User: The target is a helix-turn-helix protein from Pseudomonas: MDVKQAFGIALRNARKRQKLTQEDFSIVSSRTYLSCLERGTKAVSLEKVVELTERLGIHPLALIVETFLVIDPGLDLEQLVDSVKSEMKKPS
The starting design is this nanobody: QVQLVESGGGLVQPGGSLRLSCAASGFIADFPLSSWVRQAPGEGFEWVSSIDFDGDTYDGDSAKGRFTTSRDDAKNTLYLQMSNLQPEDTGVYYCATLQYDSKKGFSRSWGQGTQVTVSS

The predicted pose of the binder on its target:
């Protein structure tokens, strides 16, 4: 599964968990653009991720982490988080 | 903790069909993503297909045109309908799910797998 498809799935799942419709994002992004993101037909910018997650009420990294959990069936959340922590705190 | 049990594997001739089932202990319609993954003898895991929260399906290259993923929410069961099976489809087929719980967050479960053997 490519990253655009995985992001689209993650975005739709996060939106539905918050009981929001695509129309609820109309102030920040068009309904057509949101549909493209959720179907994985358009790439997303980091700035757009920040805007979307502000509306969702979640941290931008939470949406990105969910995206990678969607991509890799063998990856779990603790393994991913531990990997990121290890890279950020590696002694040189 | 969600438990997954695959069934429906077996021996089939080339060109044949099988329907795999994955029975879940949790409510499968609440899963952000459910996937079929396979492993041939001596090889790594290959993504076969996925179905999301809304019932939309995503197919890997090996599944396109031959395999159909579906879900029966009333039975809490994920299906893989395989047609035109070939020897290269031989392997152990697993279902894997990504779950979300509002208190515990994300977790993942795998089944034990079901053997599919395609040979004359």
How does it sit?

Advisor: Structures and outcomes here are computed, not measured, with each effect drawn from comparing predicted interfaces. Numbering is sequential along each chain, not an antibody scheme.

The binder's CDR2 sets Asp52, Asp54 and Asp56 against the target's helical Arg12, with Tyr58 alongside. CDR1's Leu33 touches target Met1 and Val70, CDR3 reaches target Arg17, Glu66 and Leu69, and framework Val37 and Trp110 meet the target's loop at Pro73.

User: Would R108K bind better or worse than the starting design?

Advisor: About the same, by prediction, so it is not kept. In CDR3, Arg108 hydrogen-bonds to the backbone of target Leu69, Asp72, Pro73 and Leu75. Lysine keeps all these bonds, suggesting that either long, positive donor suits this loop.

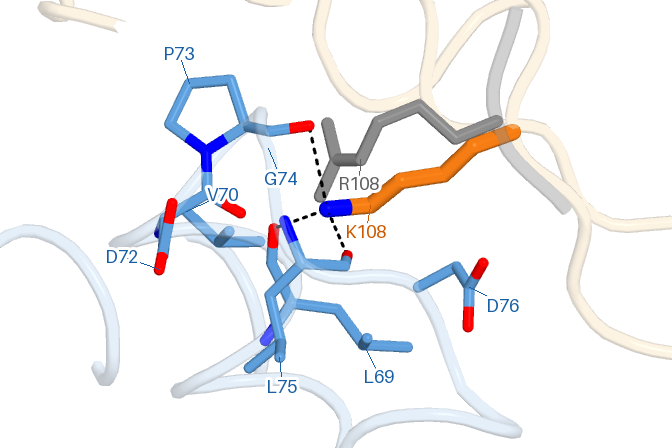
R108K beside target Leu69, Asp72, Pro73 and Leu75, with the old side chain gray, the new one orange and the target blue. Dashes in these pictures mark polar contacts in a single prediction; the text goes by what most predictions agree on, which may be fewer bonds.

User: Does A96L improve or worsen binding?

Advisor: It looks neutral in the prediction and is dropped. CDR3's Ala96 grazes target Pro73. Leucine packs against it, but binder Trp110 loses its hydrogen bond to that proline's backbone, perhaps offsetting the gain.

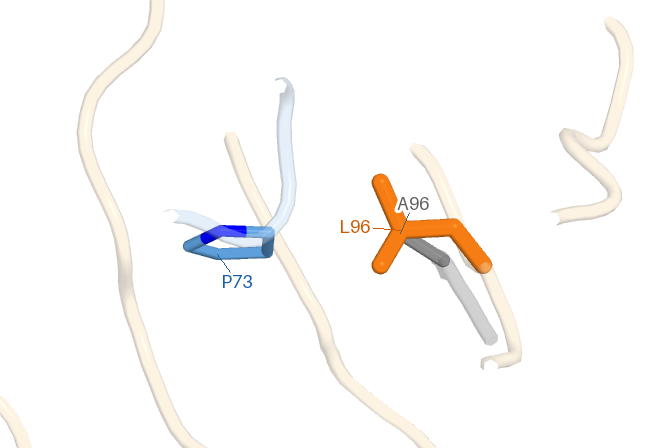
A96L beside target Pro73.

User: What's the likely effect of F106T?

Advisor: No real change is predicted, so Phe106 stays. This CDR3 ring rests on target Glu66 and Leu69, which threonine only brushes. Binder Trp110 again loses its hydrogen bond. The ring apparently contributes little here.

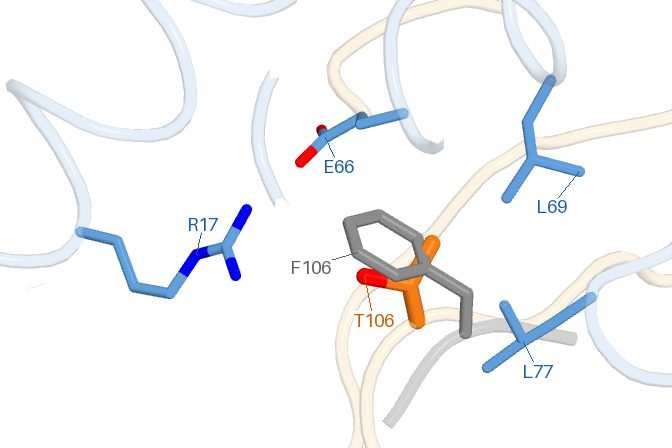
F106T with target Arg17, Glu66, Leu69 and Leu77.

User: What is the expected outcome of Y100N?

Advisor: Probably improved binding, making this mutant the best design so far. CDR3's Tyr100 only leans on target Arg17. Asparagine keeps that contact and hydrogen-bonds to both Arg17 and Asn13. A small amide seems to suit this polar patch, even though binder Trp110 loses its bond.

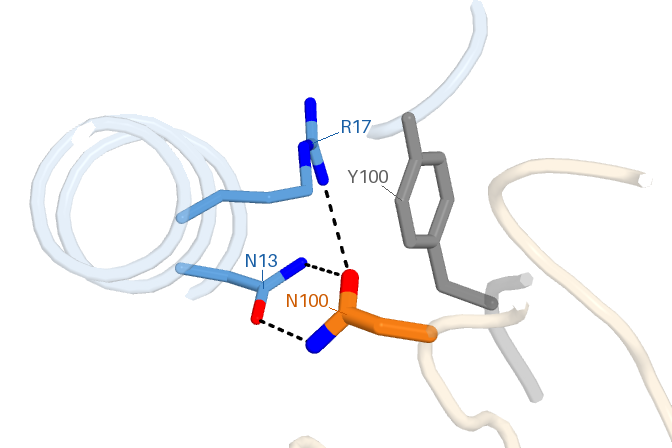
Y100N with target Asn13 and Arg17.

User: Would P32W+Y58M bind better or worse than the best design so far?

Advisor: Worse, by prediction, so neither is kept. In CDR1, Pro32 touches target Asn13, whereas tryptophan lies against Arg17. Tyr58 covers target Met1, Gln5 and Ile9, and methionine retains only Ile9. New CDR2 salt bridges to target Lys16 apparently don't compensate, and the blame can't be divided between the mutations.

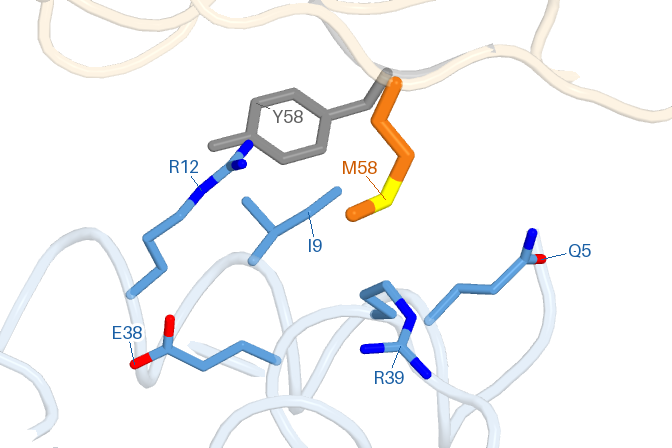
Y58M with target Gln5, Ile9 and Arg12, the old binder laid onto the new pose.

User: Does S35R+D54K improve or worsen binding?

Advisor: It is predicted to worsen it greatly and is discarded. CDR1's Ser35 sits against target Pro73, and Asp54 forms salt bridges with target Arg12 and Lys16. The mutant has no reliable pose, so crowding by arginine and repulsion of lysine are only possibilities.

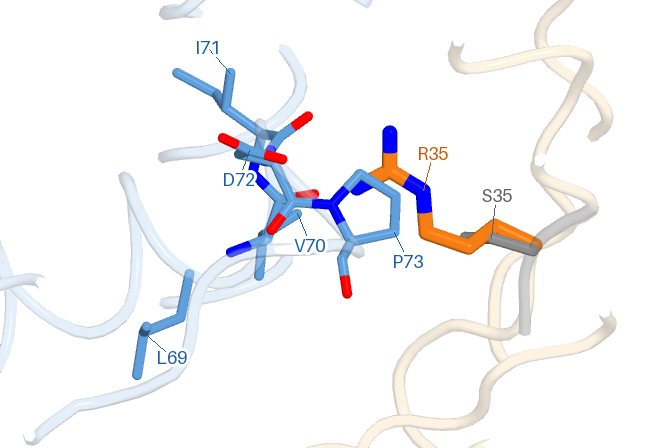
S35R near target Val70 and Pro73, the mutant laid onto the earlier design's pose.

User: What's the likely effect of L33W?

Advisor: A predicted loss in binding, so Leu33 stays. Tryptophan keeps leucine's contacts with target Met1 and Val70 and adds Ile9. However, binder Leu98 leaves Val70 and binder Asn100 loses its bond to Arg17, suggesting that the bulk disturbs CDR3.

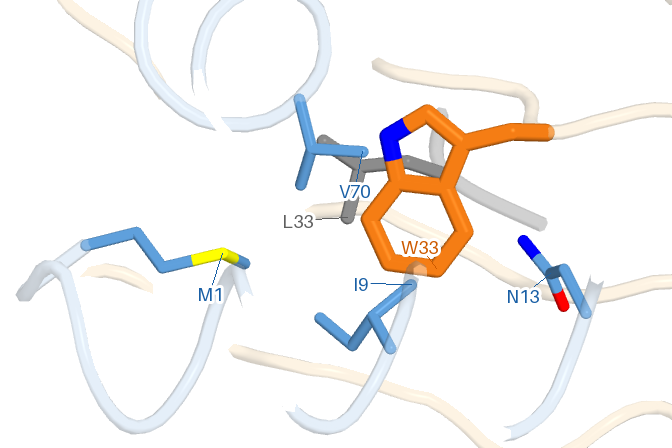
L33W among target Met1, Ile9, Asn13 and Val70.

User: What is the expected outcome of F106W?

Advisor: Probably diminished binding, and the mutant is set aside. Phe106 now covers target Glu66, Leu69 and Val70. Tryptophan trades Val70 for Leu77, and binder Asn100 loses its bond to target Arg17, which may be the cost.

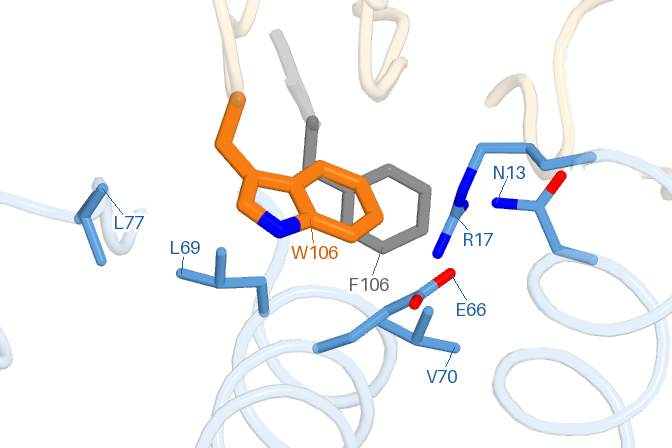
F106W with target Arg17, Glu66, Leu69, Val70 and Leu77.

User: Would P32I+F106W bind better or worse?

Advisor: Better, by prediction, and it becomes the best design so far. Ile32 touches target Asn13, as proline does. Trp106 now spreads across target Val65, Glu66, Leu69 and Leu77 and hydrogen-bonds to Glu66, while binder Trp110 regains its bond to Pro73. Since F106W alone fares worse, isoleucine may help the larger ring settle, but P32I alone is untested.

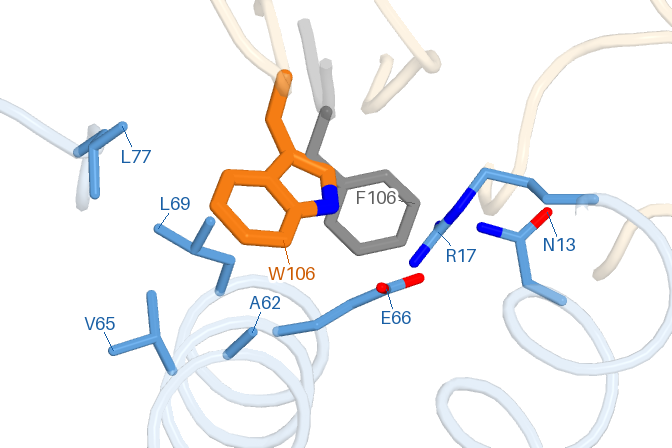
F106W, in the P32I+F106W mutant, with target Val65, Glu66, Leu69 and Leu77.

User: Does S50W+F53N improve or worsen binding?

Advisor: It worsens predicted binding sharply, and both are dropped. In CDR2, Ser50 grazes target Met1, while tryptophan packs against Met1 and Ile9. Phe53 lies across target Arg12, Asn13 and Lys16, whereas asparagine scarcely reaches that helix. Binder Asn100 also loses both hydrogen bonds. Added bulk, the missing ring or both could be responsible.

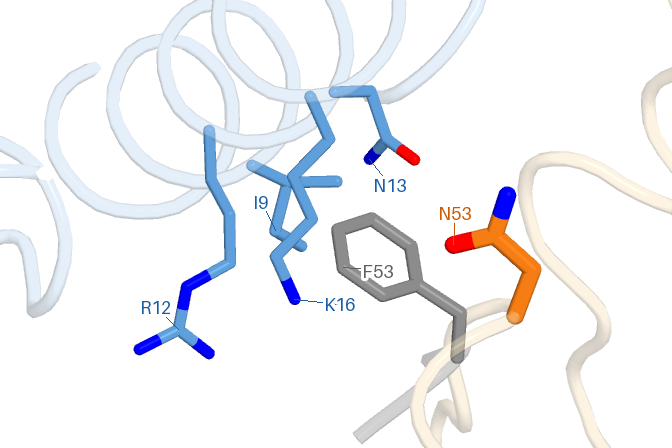
F53N with target Ile9, Arg12, Asn13 and Lys16.

User: What's the likely effect of S50E?

Advisor: A large predicted loss, so Ser50 stays. Like serine, glutamate makes little contact, only skimming target Met1 and Val70. The pose shifts, and binder Asp52 switches its salt bridge from target Arg12 to Lys16. A charge probably fits poorly beside this nonpolar patch.

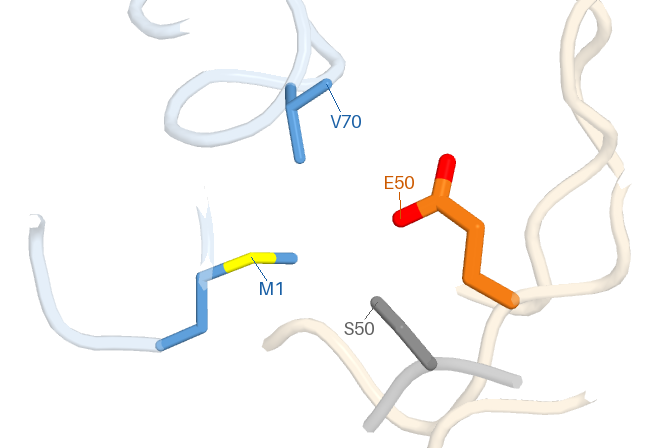
S50E near target Met1 and Val70.

User: What is the expected outcome of Y58S+R108P?

Advisor: Probably much weaker binding, and neither is kept. Serine removes the ring covering target Met1, Gln5 and Ile9, and proline cannot donate Arg108's hydrogen bonds to the target loop. No trustworthy pose emerges, and the two effects can't be separated.

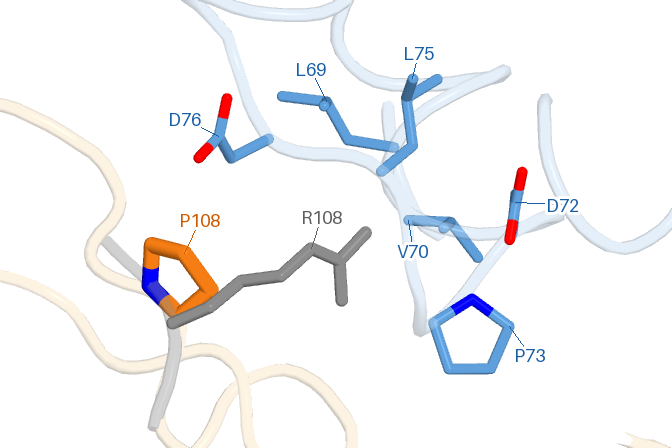
R108P near target Leu69, Asp72, Pro73 and Leu75, the mutant laid onto the earlier design's pose.

User: Would Y58V bind better or worse?

Advisor: Far worse, by prediction, so Tyr58 stays. Of tyrosine's target partners Met1, Gln5 and Ile9, valine keeps only Ile9. Binder Asp52 and Phe53 both lose target Arg12. This single mutation suggests that the broad ring helps hold CDR2 in place.

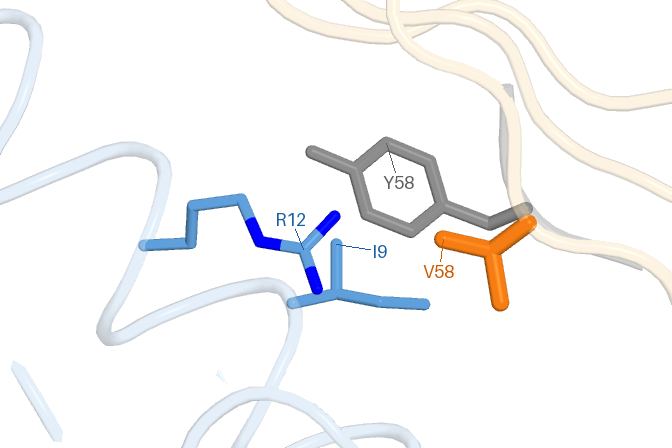
Y58V with target Ile9 and Arg12, the old binder laid onto the new pose.

User: Does D52H improve or worsen binding?

Advisor: It is predicted to worsen it and is dropped. Asp52 touches target Ile9 and pairs with Arg12. Histidine hydrogen-bonds to target Asn13 instead, and binder Phe53 also loses Arg12. The new bond seems a poor substitute for the salt bridge.

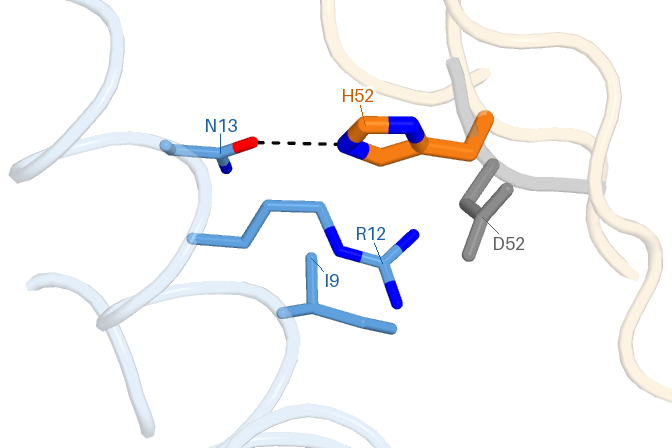
D52H with target Ile9, Arg12 and Asn13.

User: What's the likely effect of L33V?

Advisor: A predicted gain, making this the best design so far. Valine gives up leucine's contact with target Met1 but keeps Val70, and binder Asn100 packs against target Arg17 again. Binder Asp54 loses its salt bridge to Lys16, and Asp56 its bridge to Arg12, so contacts alone don't explain the gain. Given the tryptophan result, less bulk may let the loops seat better.

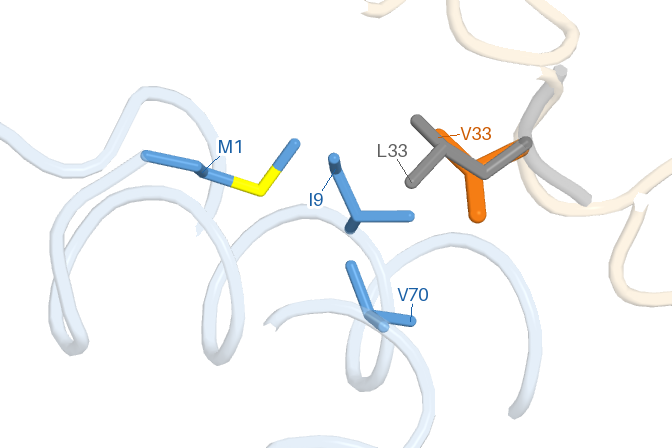
L33V with target Met1, Ile9 and Val70.

User: What is the expected outcome of D52Q?

Advisor: Probably diminished binding, so Asp52 stays. Glutamine still touches target Ile9 but cannot form the salt bridge with Arg12, and binder Tyr58 loses its hydrogen bond to that arginine. As with histidine, the missing negative charge is a plausible cause.

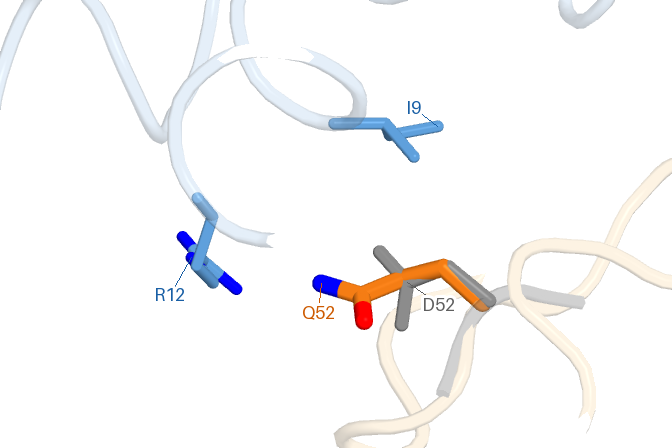
D52Q with target Ile9 and Arg12.

User: Would A29V+S35G bind better or worse?

Advisor: Much worse, by prediction, and both are discarded. In CDR1, Ala29 brushes target Lys16 and Ser35 rests on target Pro73, but neither replacement makes steady contact. Binder Val33 also loses target Val70, and binder Trp47 moves from Met1 toward Pro73. Glycine may loosen this region, though neither mutation is isolated.

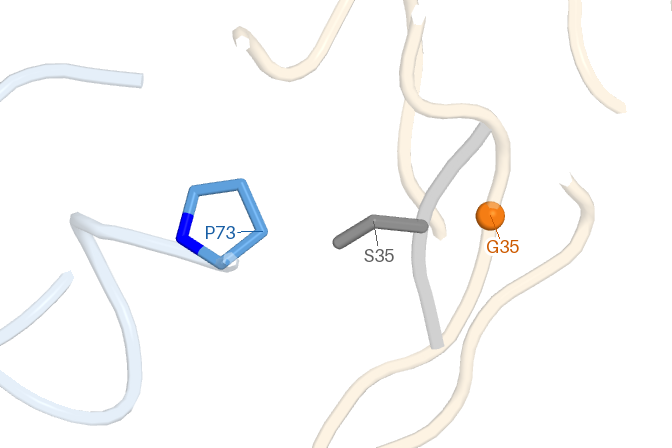
S35G near target Pro73.

User: Which design comes out best overall?

Advisor: The one carrying P32I+L33V+Y100N+F106W, which has a confidently modelled interface and is predicted to bind far better than the start: QVQLVESGGGLVQPGGSLRLSCAASGFIADFIVSSWVRQAPGEGFEWVSSIDFDGDTYDGDSAKGRFTTSRDDAKNTLYLQMSNLQPEDTGVYYCATLQNDSKKGWSRSWGQGTQVTVSS

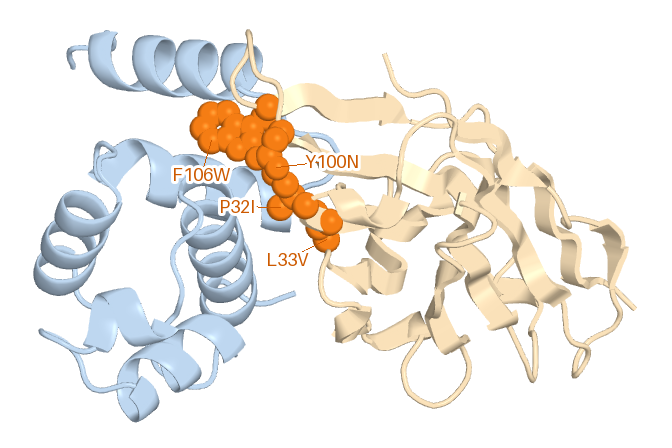
The final complex, with the target pale blue, the binder pale orange and side chains that differ from the start as orange spheres.

User: What does this target want from a binder?

Advisor: Around target Ile9 and Arg12, the predictions favor a negative Asp52 and a broad Tyr58, with Phe53 and Asp54 retained alongside, though those two change only in paired mutations. They favor a small amide at binder position 100 for target Asn13 and Arg17, and a compact nonpolar residue at 33 for target Val70. Trp106 suits the surface around target Glu66 and Leu69 when accompanied by Ile32. The target's Pro73 loop takes a positive donor at 108, arginine or lysine, with Ser35, Val37 and Trp110 against the proline.

The predictions argue against removing the charge at 52, shrinking 58, putting tryptophan at 33 or placing glutamate at 50. Changes at 35 also fare badly, though only in pairs. Extra packing is not enough in itself, particularly when it costs the bonds to target Arg12, Asn13 or Arg17.